# Mutating a nanobody against GTP cyclohydrolase

The target is GTP cyclohydrolase from Lactobacillaceae.

Target sequence: MFENNRNRFATYGVIAQIPGELIDQVWSIIDNNLQGIFPLGQTLAFQLTNHNGTISYDYIQDNDVVASFDTDFPSDPGYPDLLLAYDDGENQTILLPDEANNN

Starting nanobody, numbered sequentially rather than by an antibody scheme: QVQLVESGGGLVRPGGSLRLSCAASGSLSGMEIVGWYRQAPGKQRELVARIITEVNTKYADSVKGRFTISRDNAKNAVYLQMNSLKPEDTAVYYCNALDLSPPLRRYWGQGTQVTVSS

Modelled complex:
Amino acid sequence: MFENNRNRFATYGVIAQIPGELIDQVWSIIDNNLQGIFPLGQTLAFQLTNHNGTISYDYIQDNDVVASFDTDFPSDPGYPDLLLAYDDGENQTILLPDEANNN
Amino acid sequence: QVQLVESGGGLVRPGGSLRLSCAASGSLSGMEIVGWYRQAPGKQRELVARIITEVNTKYADSVKGRFTISRDNAKNAVYLQMNSLKPEDTAVYYCNALDLSPPLRRYWGQGTQVTVSS
């Protein structure tokens, strides 16, 4: 999952809340740091933390943080605390948890 | 399929406490975001608290310091401890689970009434 040969999107809610550079960092982490190292399912979860004034992405697998990735990007209290990446087999999308479908 | 069952609602005086419980019937994948939402009459449903790991939590500003969400994976249950209750906390409280396994399904409970009144 998450092969970089599919269309990649971010939802309106994600684009409205975080800069494009931080969205690009999620894709960079997937492509360069997770692919081939972790078994990637269809949903990936990333928590955003303030690490000494900059954003770190914590990759969550099996209810644990299994890897953390510092960025150079400044933190902002308006940023979401959690992003999901979802691969439906055709499209790959970064979304907020509240944007997932209701049953 | 999964059904969520809330319990622990009721009538309480201002300053009192309640503990809400959410139990899942059925098989969740073990990786899910579980939360509590509330809806007062005439208002939109709003997030109160959510949890994804034992330590990744989020709270609405209006409940920070008064409410605590917690998770017991052995019992497959999520709790909301509500302290220092105010009349403004009066609402129907809904448990919600987002199962992170495909197809990314979200489940709602039927709700439990919390009434804070003198």

All structures and binding effects here are computed, not measured.

## L98P

Predicted binding is far weaker than for the starting nanobody, our first template. Leu98, at the base of CDR3, rests against the target's Pro97 and Ala100, whereas the mutant cannot be placed reliably. Proline shortens the hydrophobic side chain and removes a backbone NH, so it may disturb both the packing and the loop.

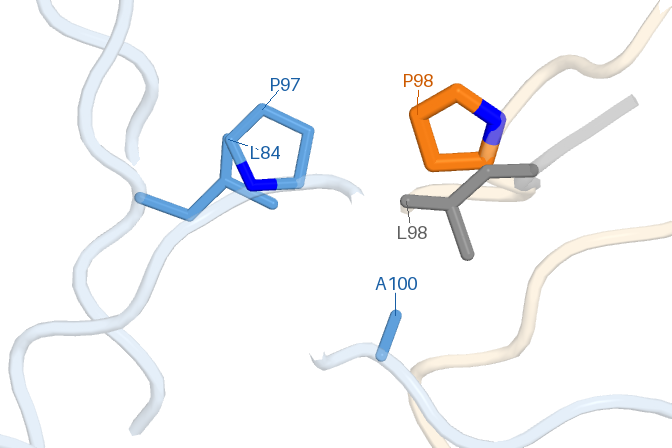
L98P near target Leu84, Pro97 and Ala100, with the old side chain gray, the new one orange and target residues blue. These views use one predicted model apiece and draw its polar contacts as dashes; some don't hold up in repeat predictions, and the text doesn't count them.

## L104Y/R105L

This pair also weakens predicted binding greatly. In CDR3, Leu104 lies against target Thr43, Tyr86 and Ala100, and Arg105 against target Asn103. No dependable complex emerges, so we cannot separate the bulk of the tyrosine from the loss of the arginine.

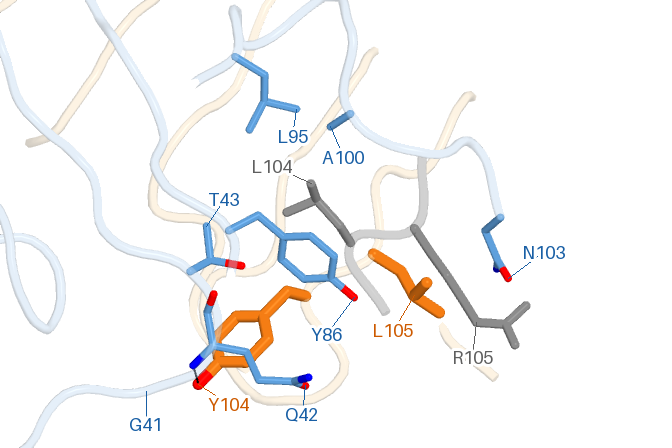
L104Y/R105L with target Thr43, Tyr86, Ala100 and Asn103.

## I33L/L104I

The mutant is predicted to bind much more weakly, and its orientation is uncertain. In the template, Ile33 of CDR1 covers the target's Leu82 and Pro97. Both mutations merely move a side-chain branch, which suggests that shape matters beyond hydrophobicity at one or both sites.

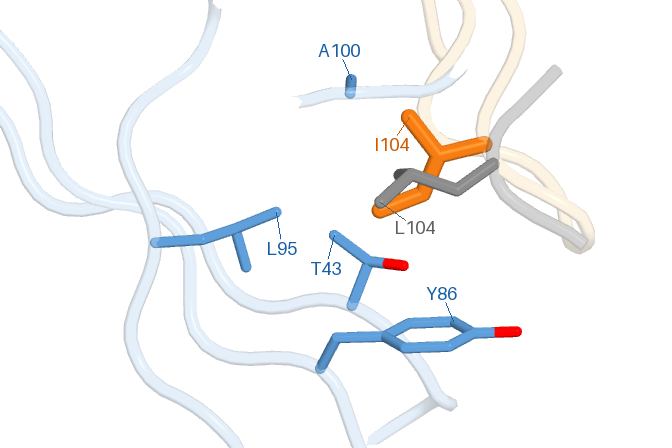
L104I beside target Thr43, Tyr86, Leu95 and Ala100.

## L104S/R105V

Predicted binding falls sharply, leaving no trustworthy model of the complex. A small polar serine probably cannot replace Leu104 against target Tyr86 and Ala100, though Val105 may share the blame.

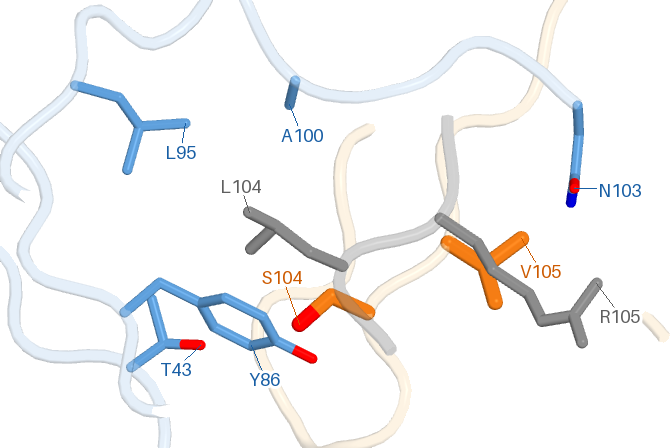
L104S/R105V laid onto the template's pose, near target Tyr86, Ala100 and Asn103.

## P102G/R106E

Here predicted binding is weaker. Arg106 in CDR3 hydrogen-bonds to the backbone of target Pro97 and pairs main chain to main chain with target Asn101 and Asn103. Glutamate manages a bond to Asn101 and contact with the neighbouring Ala100. Gly102 meanwhile loosens the proline's hold on target Gln42, and may make the loop more flexible.

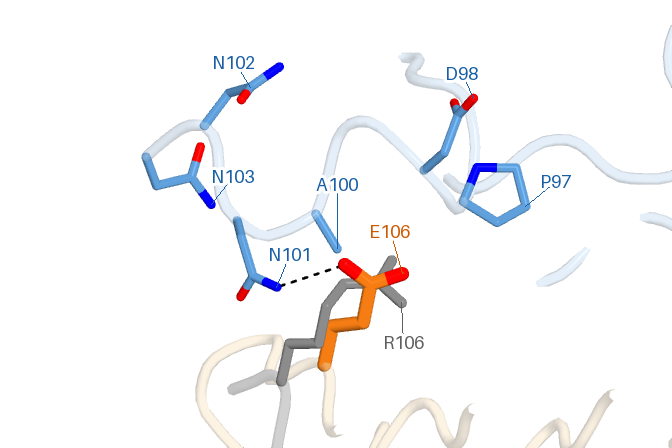
R106E along the target stretch from Pro97 to Asn103.

## E32D/I33L/R50S/Y107L

Together these weaken predicted binding. Leu33 and Leu107 keep their predecessors' partners, and Asp32 gains a hydrogen bond to the backbone of target Asn63. In CDR2, however, serine gives up Arg50's salt bridge to target Asp81 and its contact with target Pro97. That is a likely cause, although it is not tested alone.

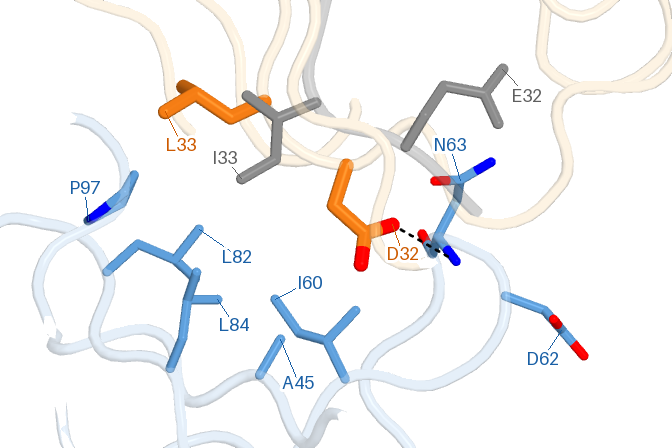
I33L and E32D with target Asn63, Leu82 and Pro97.

## I33V/Y107L

The result is again weaker predicted binding. Leu107 still meets target Asn103, but the shorter Val33 reaches target Leu82 without Pro97. New contacts from Glu32 to target Ile60, Asp62 and Asn63 come with losses at the binder's Gly30, Met31 and Leu98.

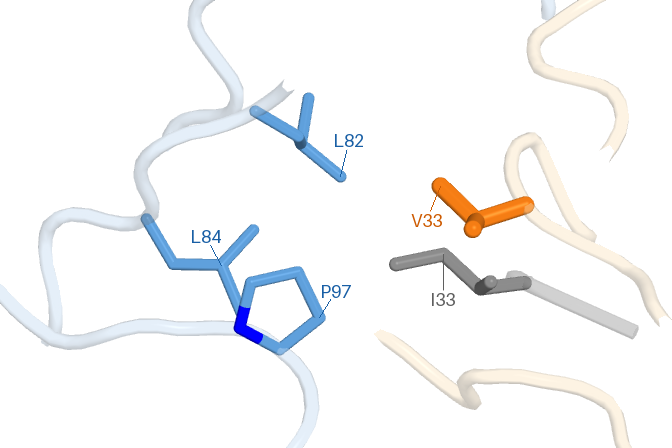
I33V facing target Leu82, Leu84 and Pro97.

## G30N/M31F/P102G/R106E

This mutant has weaker predicted binding than the template. The nanobody shifts, and CDR1 loses both Gly30's backbone bond to target Asn63 and Met31's packing against target Ile60 and Gln61. Gly102 and Glu106 only graze the surface, so either loop could be responsible.

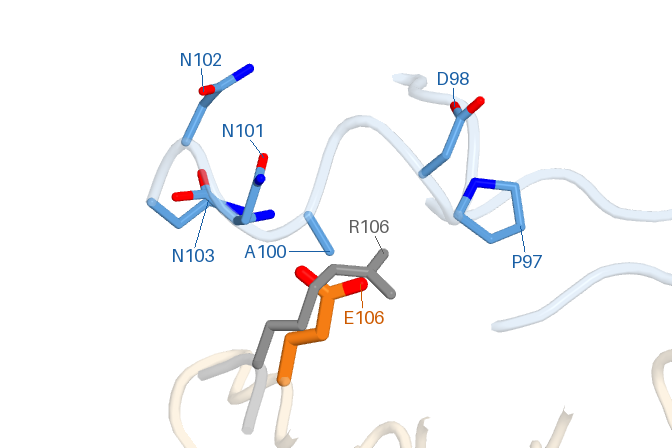
R106E with target Pro97, Ala100 and Asn101.

## I33S/L104V/R106Y/Y107T

Predicted binding is essentially unchanged, and the template stays. Ser33 and Thr107 largely disengage, and Val104 keeps only target Thr43. But the nanobody repositions, with Tyr106 against target Pro97 and Asp98, and framework Tyr37 bonded to target Asp81. These gains may offset the lost packing.

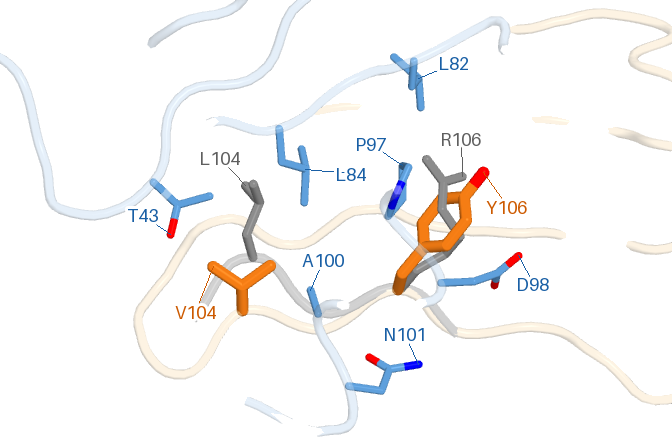
R106Y and L104V near target Thr43, Pro97 and Asp98, with the template laid onto the new pose.

## I33R/I52H/L100H/R106N

Far weaker binding is predicted, with no convincing placement. The binder's Ile33, Ile52 and Leu100 normally cover a hydrophobic surface that includes target Ile60, Leu82 and Leu84. Charged or polar replacements are probably costly to bury there, and Arg106 is lost as well.

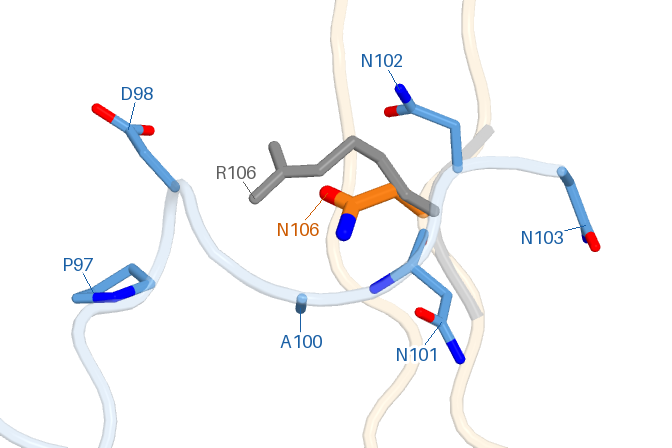
R106N laid onto the template's pose, beside target Pro97, Asn101, Asn102 and Asn103.

## P103K

Predicted binding becomes stronger, and this mutant is the new template. Pro103 in CDR3 only brushes target Tyr86, and lysine only brushes target Gln42. Arg50 gains contact with target Leu82 while several CDR3 contacts lapse, so the contacts do not explain the gain. Removing proline may relax the loop, or a positive charge may suit this acidic target.

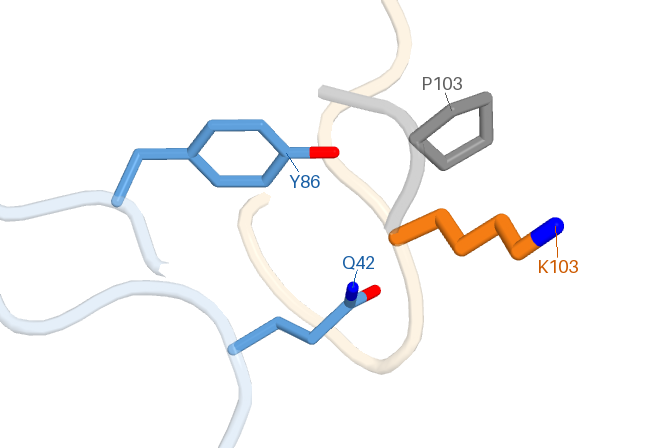
P103K with target Gln42 and Tyr86.

## E32R/R106Q

Against the new template, predicted binding is weaker. Arg32 loses the backbone bond that Glu32 now makes to target Asn63, and the binder's Gly30, Met31 and Ile33 each lose a contact. Gln106 forms a broad hydrogen-bond network along the target's C-terminal tail but drops the bond to Pro97 there. Extra polar contacts are evidently no guarantee of improvement.

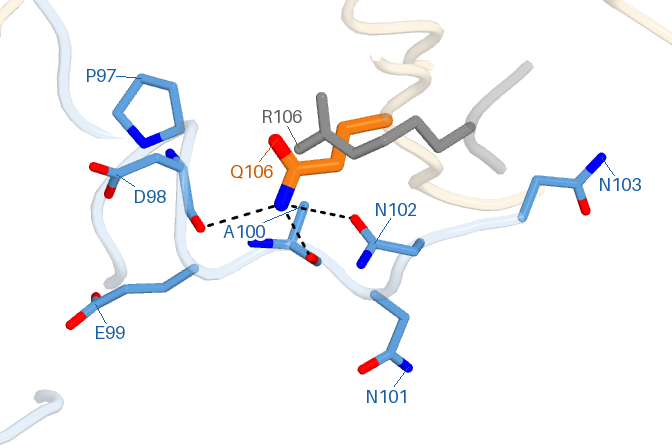
R106Q alongside target residues Pro97 through Asn103.

## G30H/M31R

These mutations make predicted binding much weaker. His30 preserves the backbone bond to target Asn63, but Arg31 abandons methionine's packing against target Ile60, Gln61 and Asp62. Position 31 seems to need a nonpolar side chain despite the nearby acid, although histidine may contribute to the loss.

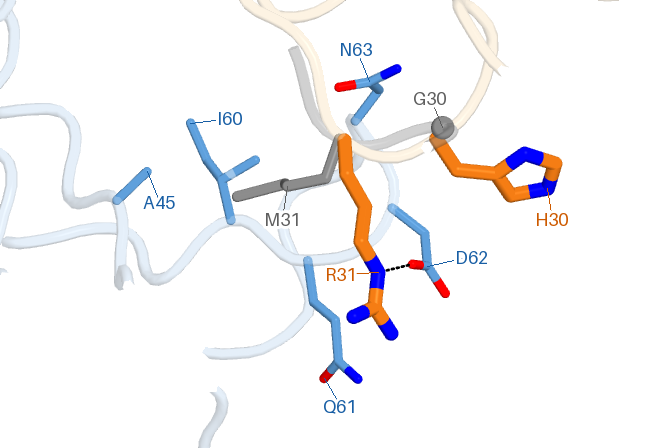
G30H/M31R near target Ile60, Gln61, Asp62 and Asn63.

## I33F

On its own, this mutation greatly weakens predicted binding. The ring keeps target Leu82 but trades Pro97 for target Ala45 and Ile60. The binder's Met31 loses Ile60, Gly30 loses its hydrogen bond, and Glu32 approaches the like-charged target Asp62. The larger side chain appears to displace its CDR1 neighbours.

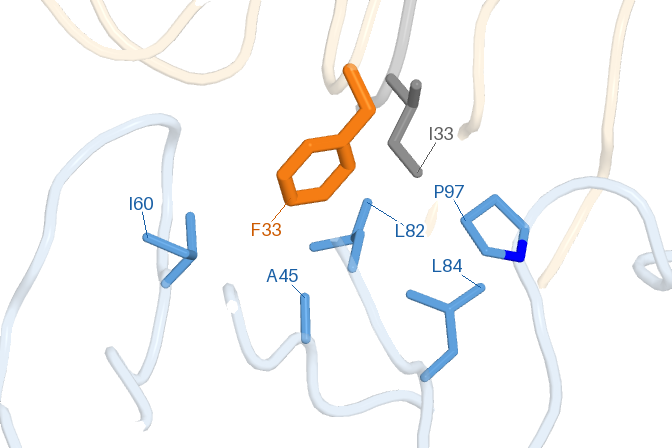
I33F among target Ala45, Ile60, Leu82 and Pro97.

## I52L/T57V

The pair strengthens predicted binding and joins P103K in the template. In CDR2, Leu52 covers target Ile60 and Leu82 as isoleucine does, and Val57, like threonine, hardly reaches target Asp81. Their neighbours gain contacts: Val55 with target Asp64, and Asn56 with target Leu82. The loop may sit better, but neither mutation can be credited alone.

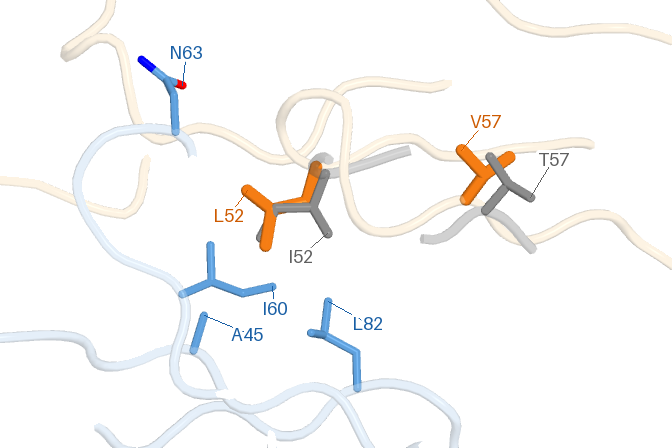
I52L/T57V with target Ala45, Ile60, Asn63 and Leu82.

## P102Y/L104V

Predicted binding is much weaker with this pair. Tyr102 stays peripheral, while Val104 keeps target Tyr86 and exchanges Ala100 for target Thr43 and Asn101. These modest changes do not account for so large a drop, and Val104 has already appeared in a neutral mutant, so its effect may depend on context.

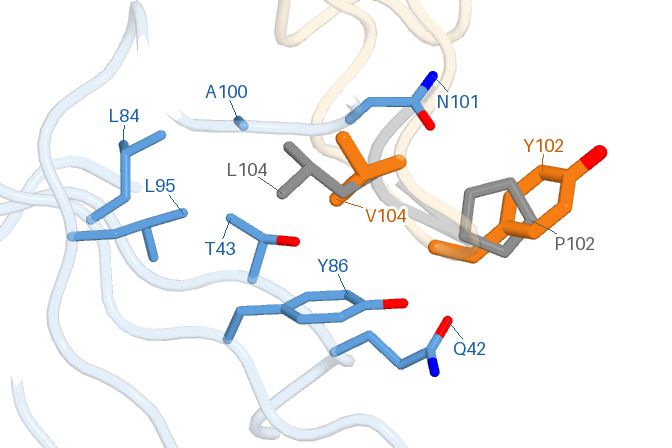
P102Y/L104V near target Gln42, Thr43, Tyr86 and Ala100.

## I33F/L104I

Once more, predicted binding weakens severely, and no reliable pose is found. The template's Ile33 bridges target Leu82 and Pro97, and its Leu104 bridges target Tyr86 and Ala100. Since I33F is damaging alone, we learn little about Ile104.

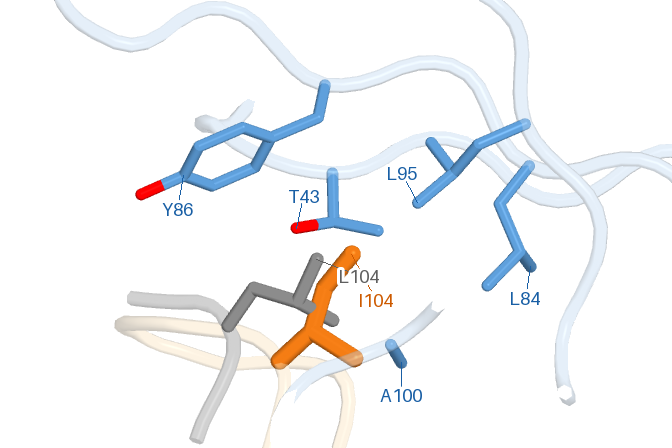
L104I with target Thr43, Leu84, Tyr86 and Ala100.

## I33F on the I52L/T57V/P103K template

In this background too, predicted binding is far weaker. Phe33 again leaves target Pro97 for target Ile60, and the nanobody shifts. Met31 comes away from target Ile60 and Gln61, and Leu52 from target Leu82, supporting the idea that the ring crowds its neighbours.

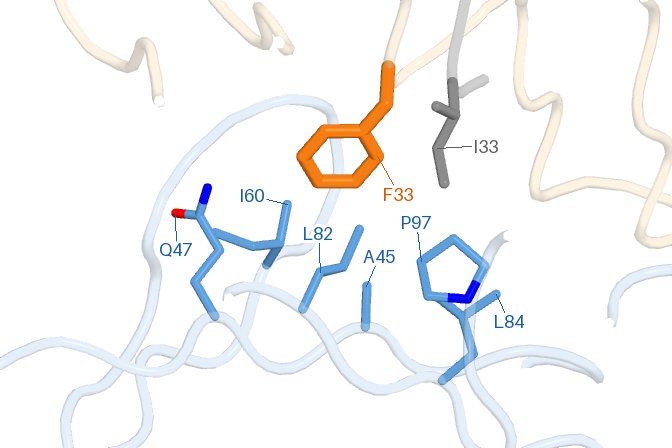
I33F beside target Ile60, Leu82, Leu84 and Pro97.

## M31F/E32N/T53G/E54G

Stronger predicted binding makes this mutant the template. Phe31 keeps target Gln61 and exchanges Ile60 for target Ala45 and Asp62, unlike its loose placement in the earlier mutant containing G30N. Asn32, like Glu32 in this background, has no stable partner. Gly53 gives up threonine's packing against target Asn63, which Gly54 just grazes. The ring, a more flexible CDR2 and the removal of two negative charges near an acidic surface could each help.

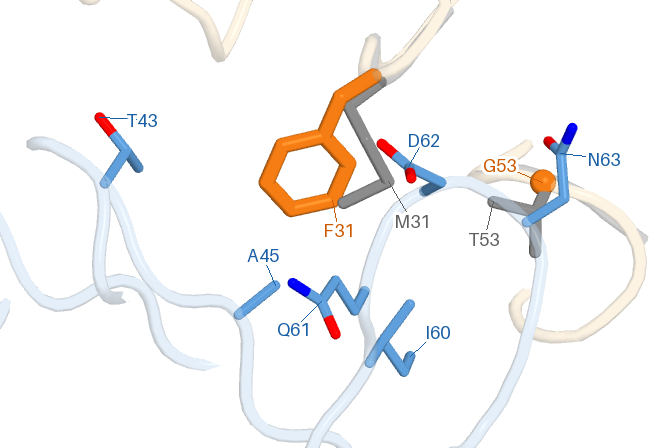
M31F and T53G with target Ala45, Gln61, Asp62 and Asn63.

## The final design and what the target wants

The best design carries M31F/E32N/I52L/T53G/E54G/T57V/P103K. Its complex is modelled with confidence, and its predicted binding is far stronger than that of the starting nanobody.

Final sequence: QVQLVESGGGLVRPGGSLRLSCAASGSLSGFNIVGWYRQAPGKQRELVARILGGVNVKYADSVKGRFTISRDNAKNAVYLQMNSLKPEDTAVYYCNALDLSPKLRRYWGQGTQVTVSS

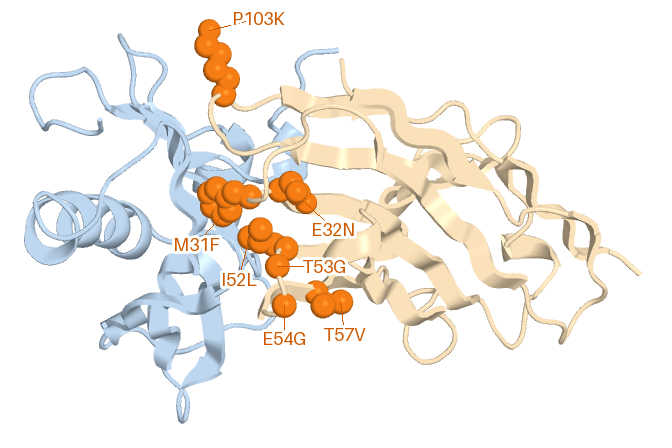
The final complex, with the target pale blue, the binder pale orange and side chains that differ from the start as orange spheres.

The predictions favor medium-sized aliphatic side chains at the centre of the interface: Ile33 on target Pro97, Leu52 on target Ile60 and Leu82, Leu98 on target Ala100, Leu100 on target Thr43 and Leu84, and Leu104 on target Tyr86 and Ala100. Methionine or phenylalanine at binder position 31, together with Val55, extends the packing over the target's Ile60 to Val65 segment.

Around this centre, they favor keeping the polar anchors: Arg50 paired with target Asp81, Tyr37 bonded to target Asp98, Asn56 to target Gln47 and Asp81, and Arg106 to the target backbone at Pro97 and Ala100. Lysine is preferred to proline at binder position 103, and fewer acidic residues at the rim may help.

The clearest things to avoid in the binder are phenylalanine at 33 and proline at 98. Less certainly, because the mutations come in combinations, the predictions also disfavor removing Arg50, replacing Leu104 or Arg106, and putting charged side chains against the target's hydrophobic surface.